The target is a ferrous iron transporter FeoA-like domain-containing protein from Desulfovibrionaceae.

Target sequence: MKKTLNTILAGANACVVTIDAGRCATTRLESLGVYPGTKLAVVVNAGRGPMIISIGDGRLILERGIAIKVIVH

Starting antibody Fv, numbered sequentially along each chain: VH: EVQLVQSGAEVKKPGSSVKVSCKASGYEFTIYIMHWVRQAPGQGLEWIGEIIPQIDLTKYNQKFKDRATLTVDKSTSTAYMELSSLRSEDTAVYYCARRVIGEVDDYLGVWGQGTLVTVSS VL: DIQMTQSPSSVSASVGDRVTITCKASQSISDDRAWYQQKPGKSPKLLIYKGSNLASGVPSRFSDSGSGTDFTLTISSLQPEDFATYFCQQVYDFPLTFGGGTKVEIK

In silico complex, binder last:
């Protein structure tokens, strides 16, 4: 079942399957550490506005419009 | 009331450097990518690069990679573009611009007023 | 780099005319394109993004059509405030690139 990162609740983990976006957006996400196989945790997801995720030691504030393009399981 | 307010016009000698500031207000500065674009008099638009303020991550047009430096000061919500080794063809209006919120791709929805940099011998 | 070839370089037109401006990308860019309007002494203003989406406050007389590599901006009935220079842009791949511009002038 396909899920997008914006649907993952705070406190849950996810693993990136793919990025469903153009080359610029994909390149930016990869530079931020978001690529197929990345394991992440959702720290904040209020259902609207930016999300906060963690990847390893770091936290990243991610626009919801970008999170919609990140396919996870 | 999102605003990008840029520093004033500058006149420079060839071989020198210029640093243009862009003060942002009315939105969360650290989240959204800031772009820099220039326009020579009577010419089209040319993308210089972008910066993601929250992590200071930059991407440059290869044309400028050895001369342009993009930085931010998060405490003052200000972006900077520095261009070194100036030549007469660098005479242009320099713009900062922020992407449209809610899109994955960078459509430039908010622009500064522009800063004229004149390079003359 | 993706080249954006814009034509014509200028158009002389009257109020009420239909104006079309074309832009050709050197490779397919999907819908990852925008159109900007710029008046003398002013910053560019976003008109259309992501294919056919009108930016906030942009009148419906502005439209985009096309796909892949060939795109057209249409002004269905030119108004006095539409005399300006127009630029296309691709946002598909780095570096971001713009067309050379089309100046729409009063006839």
């Amino acid at each position: 079942m396909k899920k997008t990162l914006n649907t993952i609740l705070a406190g849950a983990n996810a693993c990136v399957v793919t990025i469903d976006a153009g080359r610029c957006a994909t390149t930016r996400l990869e530079s931020l550490g978001v690529y197929p196989g990345t394991k992440l945790a959702v720290v904040v997801n209020a259902g609207r506005g930016p999300m906060i995720i963690s990847i390893g030691d770091g936290r990243l504030i991610l626009e919801r419009g970008i999170a919609i393009k990140v396919i996870v399981h | 009331e999102v605003q990008l307010v840029q520093s004033g016009a500058e006149v420079k000698k060839p071989g020198s450097s210029v640093k243009v500031s862009c003060k942002a207000s009315g939105y969360e500065f650290t989240i959204y990518i800031m772009h820099w674009v220039r326009q020579a008099p009577g010419q089209g638009l040319e993308w210089i690069g972008e910066i993601i303020p929250q992590i200071d991550l930059t991407k440059y047009n290869q044309k400028f990679k050895d001369r342009a430096t993009l930085t931010v000061d998060k405490s003052t919500s200000t972006a900077y573009m520095e261009l070194s080794s100036l030549r007469s063809e660098d005479t242009a209006v320099y713009y900062c611009a922020r992407r449209v919120i809610g899109e994955v791709d960078d459509y430039l929805g908010v622009w500064g007023q522009g800063t004229l940099v004149t390079v003359s011998s | 780099d993706i080249q954006m070839t814009q034509s014509p370089s200028s158009v002389s037109a009257s109020v009420g005319d239909r104006v079309t401006i074309t832009c050709k990308a050197s490779q397919s860019i999907s819908d990852d394109r925008a159109w900007y309007q710029q008046k003398p002494g002013k910053s560019p203003k976003l008109l259309i993004y992501k294919g056919s989406n009108l930016a906030s406050g942009v009148p419906s007389r502005f439209s985009d059509s096309g796909s892949g590599t060939d795109f057209t901006l249409t002004i269905s009935s030119l108004q006095p405030e539409d005399f300006a220079t127009y630029f296309c842009q691709q946002v598909y791949d780095f570096p971001l690139t713009f067309g050379g511009g089309t100046k729409v002038e009063i006839k």

None of these antibodies has been made or assayed; their structures and binding effects are all predictions.

## Step 1: light-chain 92 and 94

Light-chain p.Tyr92Gln + p.Phe94Ala ranks far lower than the starting design, which remains the running best. In CDR-L3, Tyr92 rests against target Arg23 and forms backbone hydrogen bonds with Arg23 and Cys24, while Phe94 covers Cys24, Thr27 and Arg28 on a target helix. The variant cannot be placed reliably on the target. Lost aromatic packing is a plausible cause, though the two mutations are not separated here.

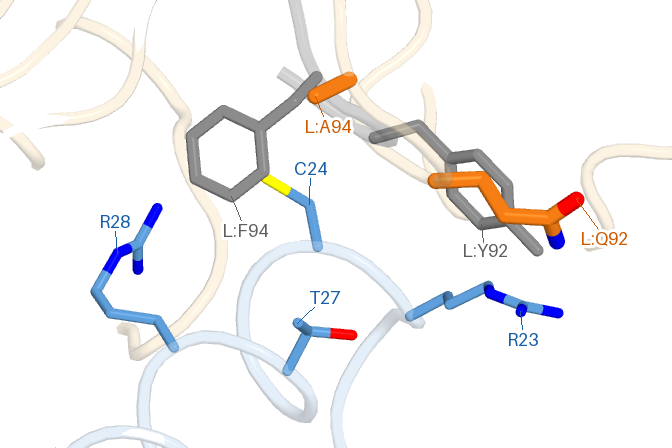
Light-chain p.Tyr92Gln + p.Phe94Ala, with old side chains in gray, new ones in orange, and target Arg23, Cys24, Thr27 and Arg28 in blue. Dashes in these pictures mark polar contacts in a single prediction; the description keeps to bonds found in a majority of the models.

## Step 2: heavy-chain 104, light-chain 96

With heavy-chain p.Val104Ile + light-chain p.Leu96Tyr, the modelled interaction gets much weaker. Val104 in CDR-H3 sits against target Ile66 and Lys69, and Leu96 in CDR-L3 only grazes target Cys24. Both replacements add bulk, so crowding is possible, but there is no dependable model of the complex to confirm it.

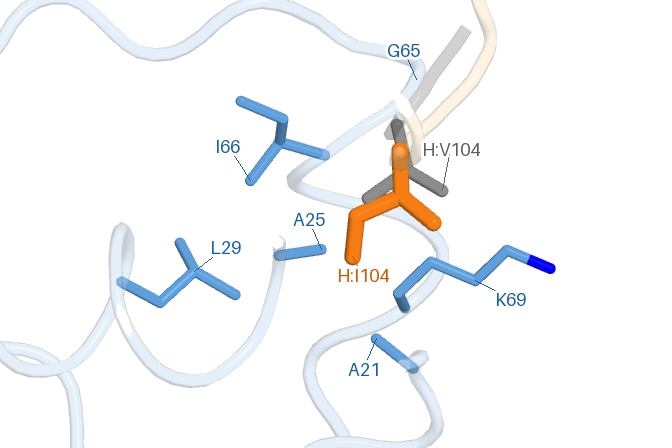
Heavy-chain p.Val104Ile among target Ala21, Ala25, Ile66 and Lys69.

## Step 3: heavy-chain 57, light-chain 94

Heavy-chain p.Leu57Thr + light-chain p.Phe94Gln is predicted to be very damaging. Leu57 in CDR-H2 lies against target Ser31, farther along the helical surface that light-chain Phe94 covers. Both nonpolar side chains become smaller and more polar, and the binding geometry turns uncertain. Phe94 is also lost in step 1, which casts suspicion on that position without isolating it.

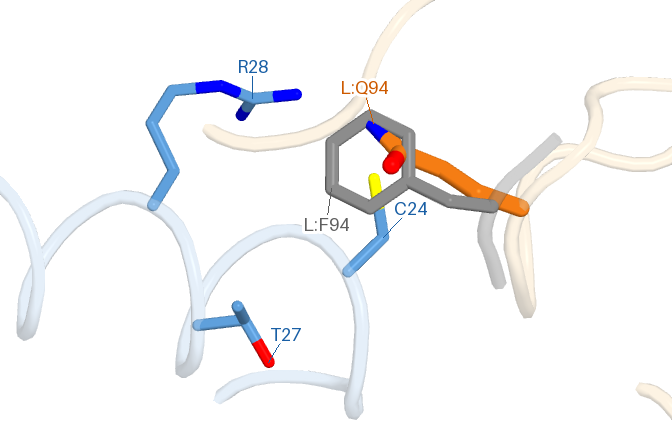
Light-chain p.Phe94Gln beside target Cys24, Thr27 and Arg28.

## Step 4: light-chain 96

On its own, light-chain p.Leu96Tyr is predicted to weaken binding greatly. Leucine hardly reaches target Cys24, yet tyrosine leaves the complex without a well-defined arrangement. The larger, rigid ring may not fit among the neighbouring antibody loops. This mutation could account for step 2 by itself, so the effect of heavy-chain Ile104 stays unknown.

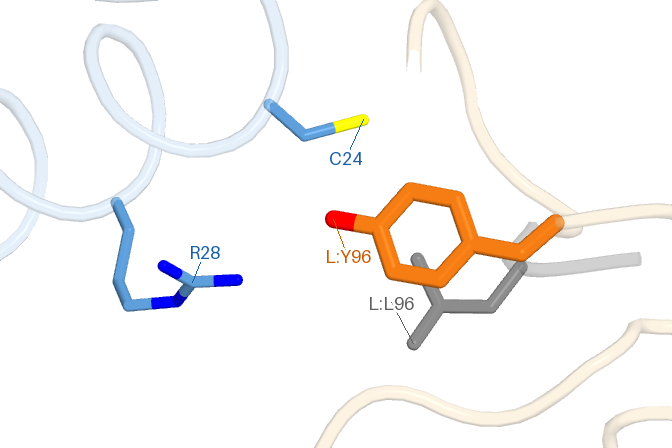
Light-chain p.Leu96Tyr with target Cys24 and Arg28.

## Step 5: heavy-chain 31

Heavy-chain p.Ile31Phe ranks lower than the running best. Ile31 in CDR-H1 meets a nonpolar patch formed by target Pro50, in a loop, and Ile61, in a strand. Phenylalanine is also hydrophobic but yields no trustworthy placement, which suggests that shape matters here as well as nonpolar character.

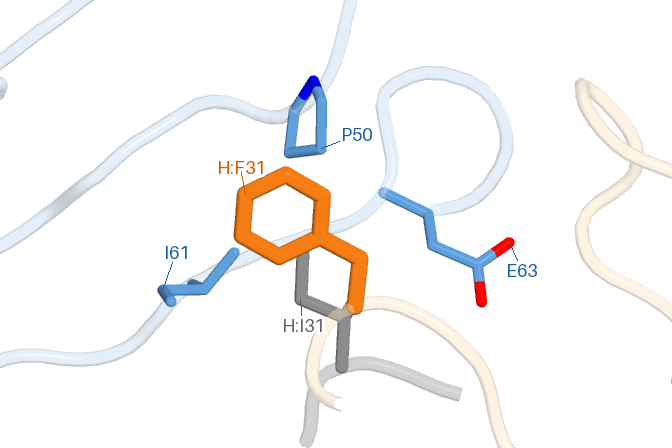
Heavy-chain p.Ile31Phe near target Pro50, Ile61 and Glu63.

## Step 6: heavy-chain 32 and 54, light-chain 94

Heavy-chain p.Tyr32Asn + p.Gln54Arg + light-chain p.Phe94Arg makes the modelled interaction much weaker. Heavy-chain Tyr32 leans on target Glu63, and Gln54 both touches target Ile61 and hydrogen-bonds to its backbone. Arginine at light-chain 94 would put positive charge beside target Arg28, where repulsion is plausible. The new contacts cannot be resolved, and any of the three mutations may contribute.

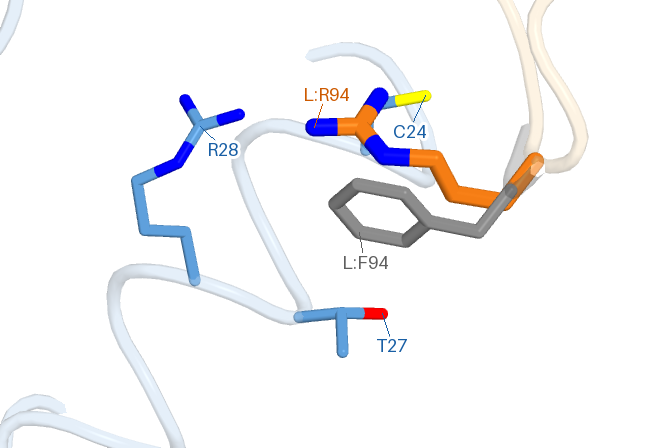
Light-chain p.Phe94Arg with target Cys24, Thr27 and Arg28.

## Step 7: heavy-chain 104, light-chain 32

Heavy-chain p.Val104Pro + light-chain p.Asp32Tyr is predicted to strengthen binding greatly, and becomes the running best. Pro104 keeps valine's contacts with target Ile66 and Lys69, reaches Ala21, and hydrogen-bonds through its backbone to Arg28. In CDR-L1, Asp32 scarcely meets target Gly22, whereas tyrosine lies across Ala21 and Gly22 and hydrogen-bonds to the Gly22 backbone.

Heavy-chain Asp105 also gains a hydrogen bond to that backbone, and light-chain Tyr92 settles against the same glycine. With so little side chain in the way, this target loop probably suits a flat ring, although the gain belongs to the pair of mutations.

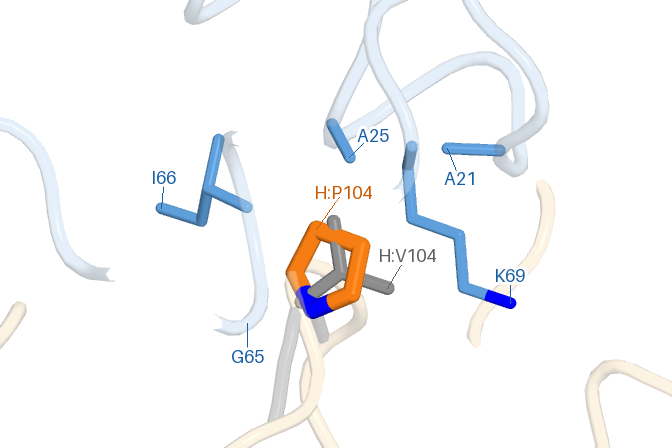
Heavy-chain p.Val104Pro among target Ala21, Ala25, Ile66 and Lys69.

## Step 8: heavy-chain 33

Heavy-chain p.Ile33Val is predicted to be advantageous and is carried forward. Both side chains contact target Arg28 from CDR-H1, and the additions appear elsewhere: heavy-chain Ile31, Arg99 and Asp105 now pack against target Glu63, Ile66 and Ala21, respectively. Trimming one carbon may let the surrounding loops sit closer.

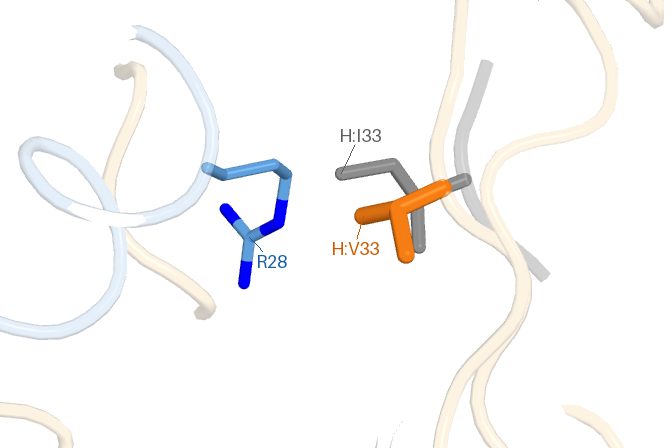
Heavy-chain p.Ile33Val next to target Arg28.

## Step 9: heavy-chain 105

Heavy-chain p.Asp105Ser ranks far lower. Aspartate touches target Ala21 and hydrogen-bonds to the Gly22 backbone, while serine holds no lasting contact. Heavy-chain Arg99 also lets go of target Ile66, and heavy-chain Pro104 of target Ala21. A hydrogen bond gained from light-chain Tyr32 to target Gly22 does not compensate. Serine seems to lack the reach to anchor CDR-H3 on this loop.

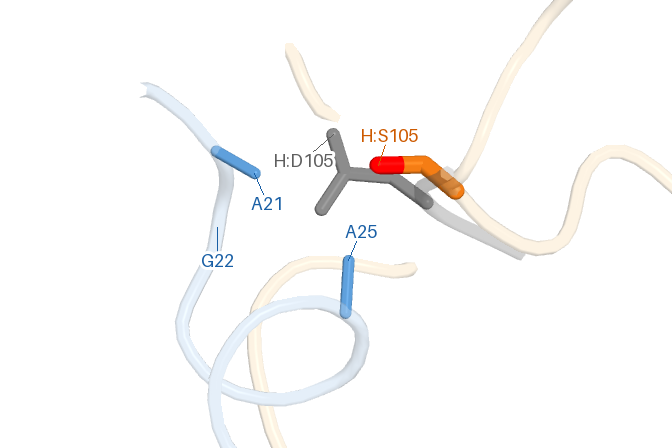
Heavy-chain p.Asp105Ser beside target Ala21, Gly22 and Ala25.

## Step 10: light-chain 92

Light-chain p.Tyr92Gln is predicted to be tolerated, ranking about level with the running best, and is not kept. Packing against target Gly22 and Arg23 disappears, but the main-chain hydrogen bonds to Arg23 and Cys24 survive. The position appears to work mainly through its backbone. That points toward light-chain p.Phe94Ala as the problem in step 1, although the background has since changed.

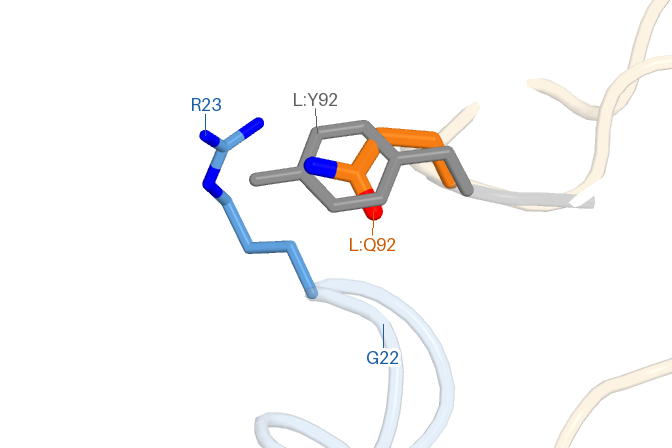
Light-chain p.Tyr92Gln with target Gly22 and Arg23.

## Step 11: heavy-chain 106, light-chain 93 and 94

After heavy-chain p.Asp106Ser + light-chain p.Asp93Asn + p.Phe94Ser, the modelled interaction gets far weaker. Asp106 forms a salt bridge with target Arg28, Asp93 forms one with target Arg23, and Phe94 covers target Cys24 and Thr27. The neutral, polar replacements give no credible bound structure. Removing both charges and the ring probably strips too much from this basic helix, but the individual costs are unknown.

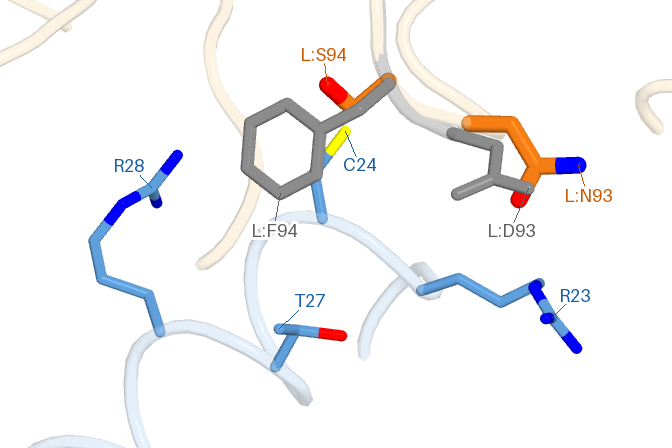
Light-chain p.Asp93Asn + p.Phe94Ser, overlaid on the earlier design's pose, with target Arg23, Cys24, Thr27 and Arg28.

## Step 12: heavy-chain 101, light-chain 32

Heavy-chain p.Ile101Leu + light-chain p.Tyr32Asn is predicted to weaken binding. Position 101 in CDR-H3 only brushes target Glu63 with either side chain. Asparagine at light-chain 32 gives up the ring's packing on target Ala21 and Gly22, retaining just a faint touch on Gly22, so it is the likelier cause.

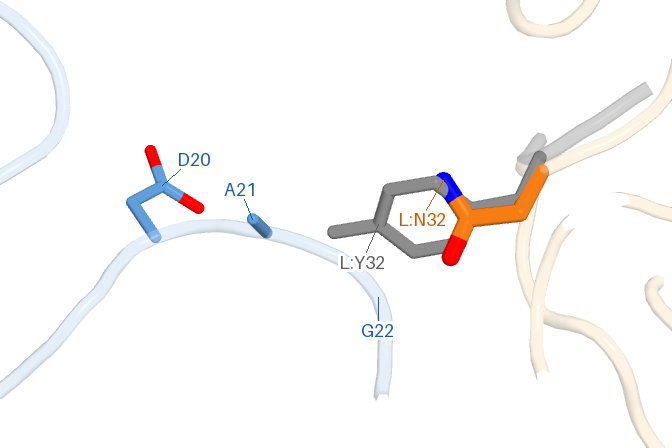
Light-chain p.Tyr32Asn near target Asp20, Ala21 and Gly22.

## Step 13: heavy-chain 33, light-chain 32

The pair heavy-chain p.Val33Glu + light-chain p.Tyr32Leu ranks lower. Glu33 adds a salt bridge to target Arg28, though the positive heavy-chain Arg99 now lies close to that arginine too. Leu32 barely reaches target Gly22, and the nearby packing loosens: heavy-chain Pro104 and Asp105 and light-chain Tyr92 lose target Ala25, Ala21 and Gly22, respectively. Leucine may be a poor substitute for a flat ring, but either mutation could carry a cost.

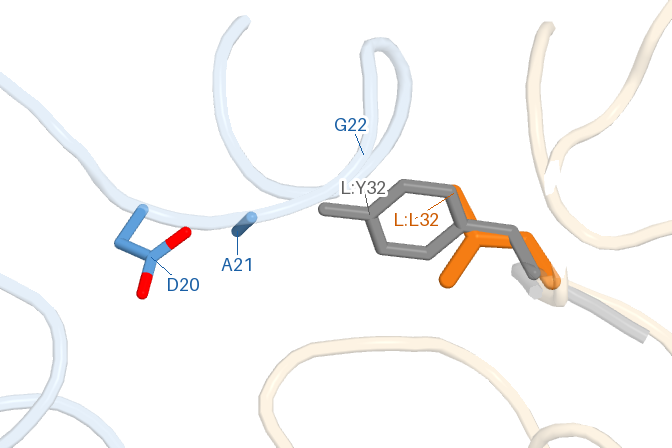
Light-chain p.Tyr32Leu near target Asp20, Ala21 and Gly22.

## Step 14: heavy-chain 52, 101 and 104

With heavy-chain p.Ile52Gln + p.Ile101Asn + p.Pro104Ala, the modelled interaction gets stronger, and all three enter the running best. Gln52 in CDR-H2 contacts target Arg28 as isoleucine does, and Asn101 stays at the fringe of target Glu63. Ala104 retains target Ile66 and Lys69 but loses Ala21, Ala25 and the backbone hydrogen bond to Arg28.

Elsewhere, heavy-chain Glu50 and Ile55 gain packing on target Arg28 and Ser31, respectively, while heavy-chain Gly102 loses a backbone hydrogen bond to target Glu63. This mixture does not explain the improvement, and no single mutation can be credited.

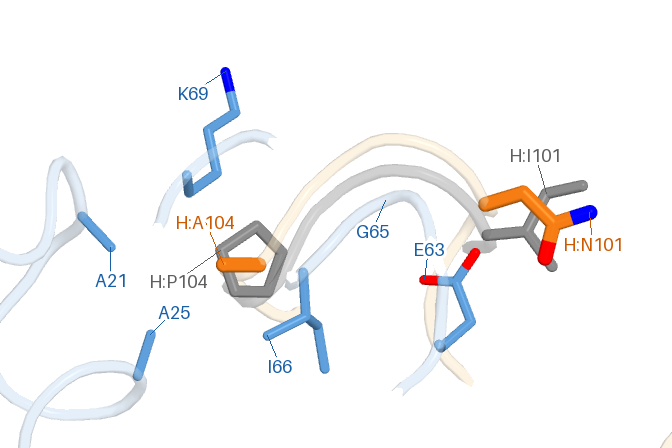
Heavy-chain p.Ile101Asn + p.Pro104Ala with target Ala21, Ala25, Glu63, Ile66 and Lys69.

## Step 15: light-chain 94

Light-chain p.Phe94Tyr leaves predicted binding essentially unchanged, and phenylalanine stays. The ring still covers target Cys24 and Thr27, while a hydrogen bond to Arg28 replaces packing against it. Adding a hydroxyl looks like an even trade here.

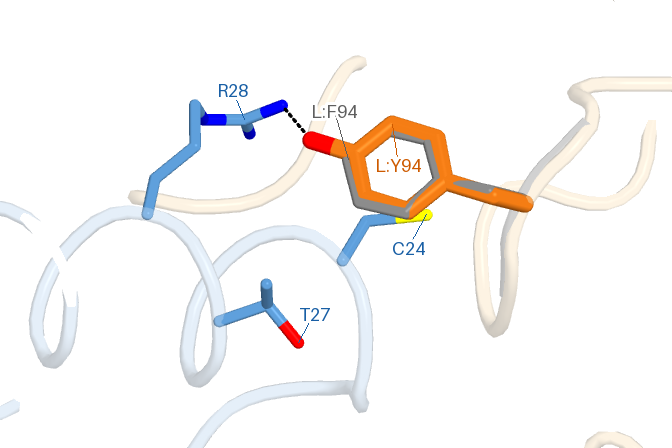
Light-chain p.Phe94Tyr beside target Cys24, Thr27 and Arg28.

## Step 16: heavy-chain 32 and 50, light-chain 94

Heavy-chain p.Tyr32Ile + p.Glu50Tyr + light-chain p.Phe94Ile ranks about the same as the running best and is not adopted. Ile32 preserves the contact with target Glu63, Tyr50 lies against target Arg28 without glutamate's salt bridge, and Ile94 reaches only target Cys24.

Heavy-chain Leu57 picks up target Arg28 and Ser31, which may offset heavy-chain Ile55 and Ala104 losing target Ser31 and Ile66, and heavy-chain Arg99 approaching the like-charged target Arg28. In this combination, neither the Glu50 salt bridge nor a ring at light-chain 94 appears essential.

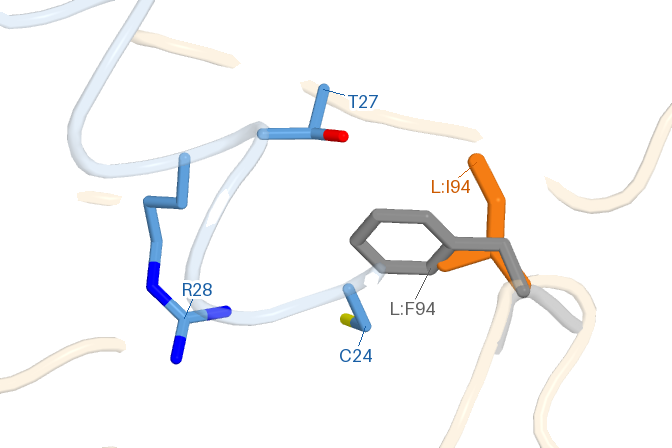
Light-chain p.Phe94Ile with target Cys24, Thr27 and Arg28.

## Step 17: heavy-chain 101

Heavy-chain p.Asn101Val is predicted to be tolerated, with no clear change, so the running best stands. Both residues merely skim target Glu63. The indifference to polarity fits a peripheral position and hints that asparagine is not what drives step 14.

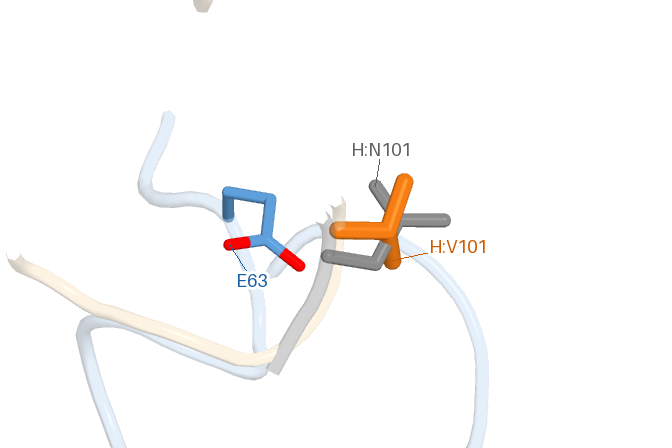
Heavy-chain p.Asn101Val next to target Glu63.

## Step 18: heavy-chain 106, light-chain 32

Heavy-chain p.Asp106Pro + light-chain p.Tyr32Trp is predicted to be severely damaging. Proline loses aspartate's salt bridge and packing with target Arg28 and finds no stable contact of its own. Tryptophan still covers target Ala21 and Gly22, but lacks tyrosine's hydrogen bond to the Ala21 backbone. Heavy-chain Gln54 and Ile55 also stop packing on target Ile61 and Ser31. Proline, which removes a charge and constrains CDR-H3, is the likelier cause, though it is not tested alone.

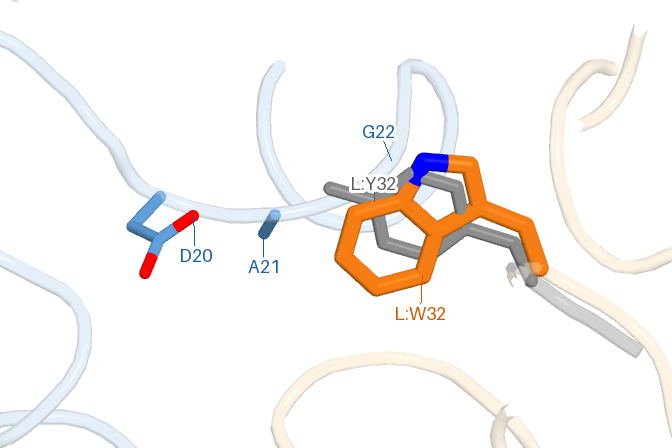
Light-chain p.Tyr32Trp near target Asp20, Ala21 and Gly22.

## What the target wants

The best design overall comes from step 14 and ranks far higher than the start. It carries heavy-chain p.Ile33Val + p.Ile52Gln + p.Ile101Asn + p.Val104Ala + light-chain p.Asp32Tyr, and its interface is predicted with confidence.

Final sequence: VH: EVQLVQSGAEVKKPGSSVKVSCKASGYEFTIYVMHWVRQAPGQGLEWIGEIQPQIDLTKYNQKFKDRATLTVDKSTSTAYMELSSLRSEDTAVYYCARRVNGEADDYLGVWGQGTLVTVSS VL: DIQMTQSPSSVSASVGDRVTITCKASQSISDYRAWYQQKPGKSPKLLIYKGSNLASGVPSRFSDSGSGTDFTLTISSLQPEDFATYFCQQVYDFPLTFGGGTKVEIK

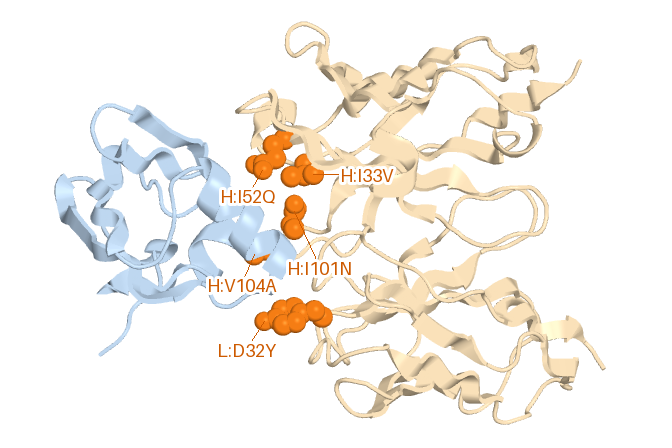
The whole final complex, with the target in pale blue, the antibody in pale orange, and side chains that differ from the start as orange spheres.

At the target's Ala21–Gly22 loop, the predictions favor tyrosine at light-chain 32 and aspartate at heavy-chain 105, both combining close packing with hydrogen bonds to the target backbone. The case for aspartate rests on a single mutation, and that for tyrosine on combinations.

Along the helix bearing target Arg23 and Arg28, they favor acidic partners at light-chain 93 and heavy-chain 106, though neither is varied alone. Light-chain 94 suits a sizeable hydrophobic side chain: phenylalanine, tyrosine or, in one combination, isoleucine. Light-chain 92 contributes backbone hydrogen bonds and accepts glutamine, and heavy-chain 33 does better with valine than isoleucine.

Across the remaining surface, the favored design keeps heavy-chain Ile31 and Gln54 on target Ile61, and pairs heavy-chain Arg99 and Glu103 with target Glu63 and Lys69. A compact alanine or proline at heavy-chain 104 faces target Ile66 and Lys69 in the higher-ranking designs, while heavy-chain 101 appears permissive.

The predictions argue against phenylalanine at heavy-chain 31, tyrosine at light-chain 96 and serine at heavy-chain 105. With less certainty, since the evidence comes from combined mutations, they also disfavor small or strongly polar residues at light-chain 94, losing the ring at light-chain 32, and removing the acid at heavy-chain 106.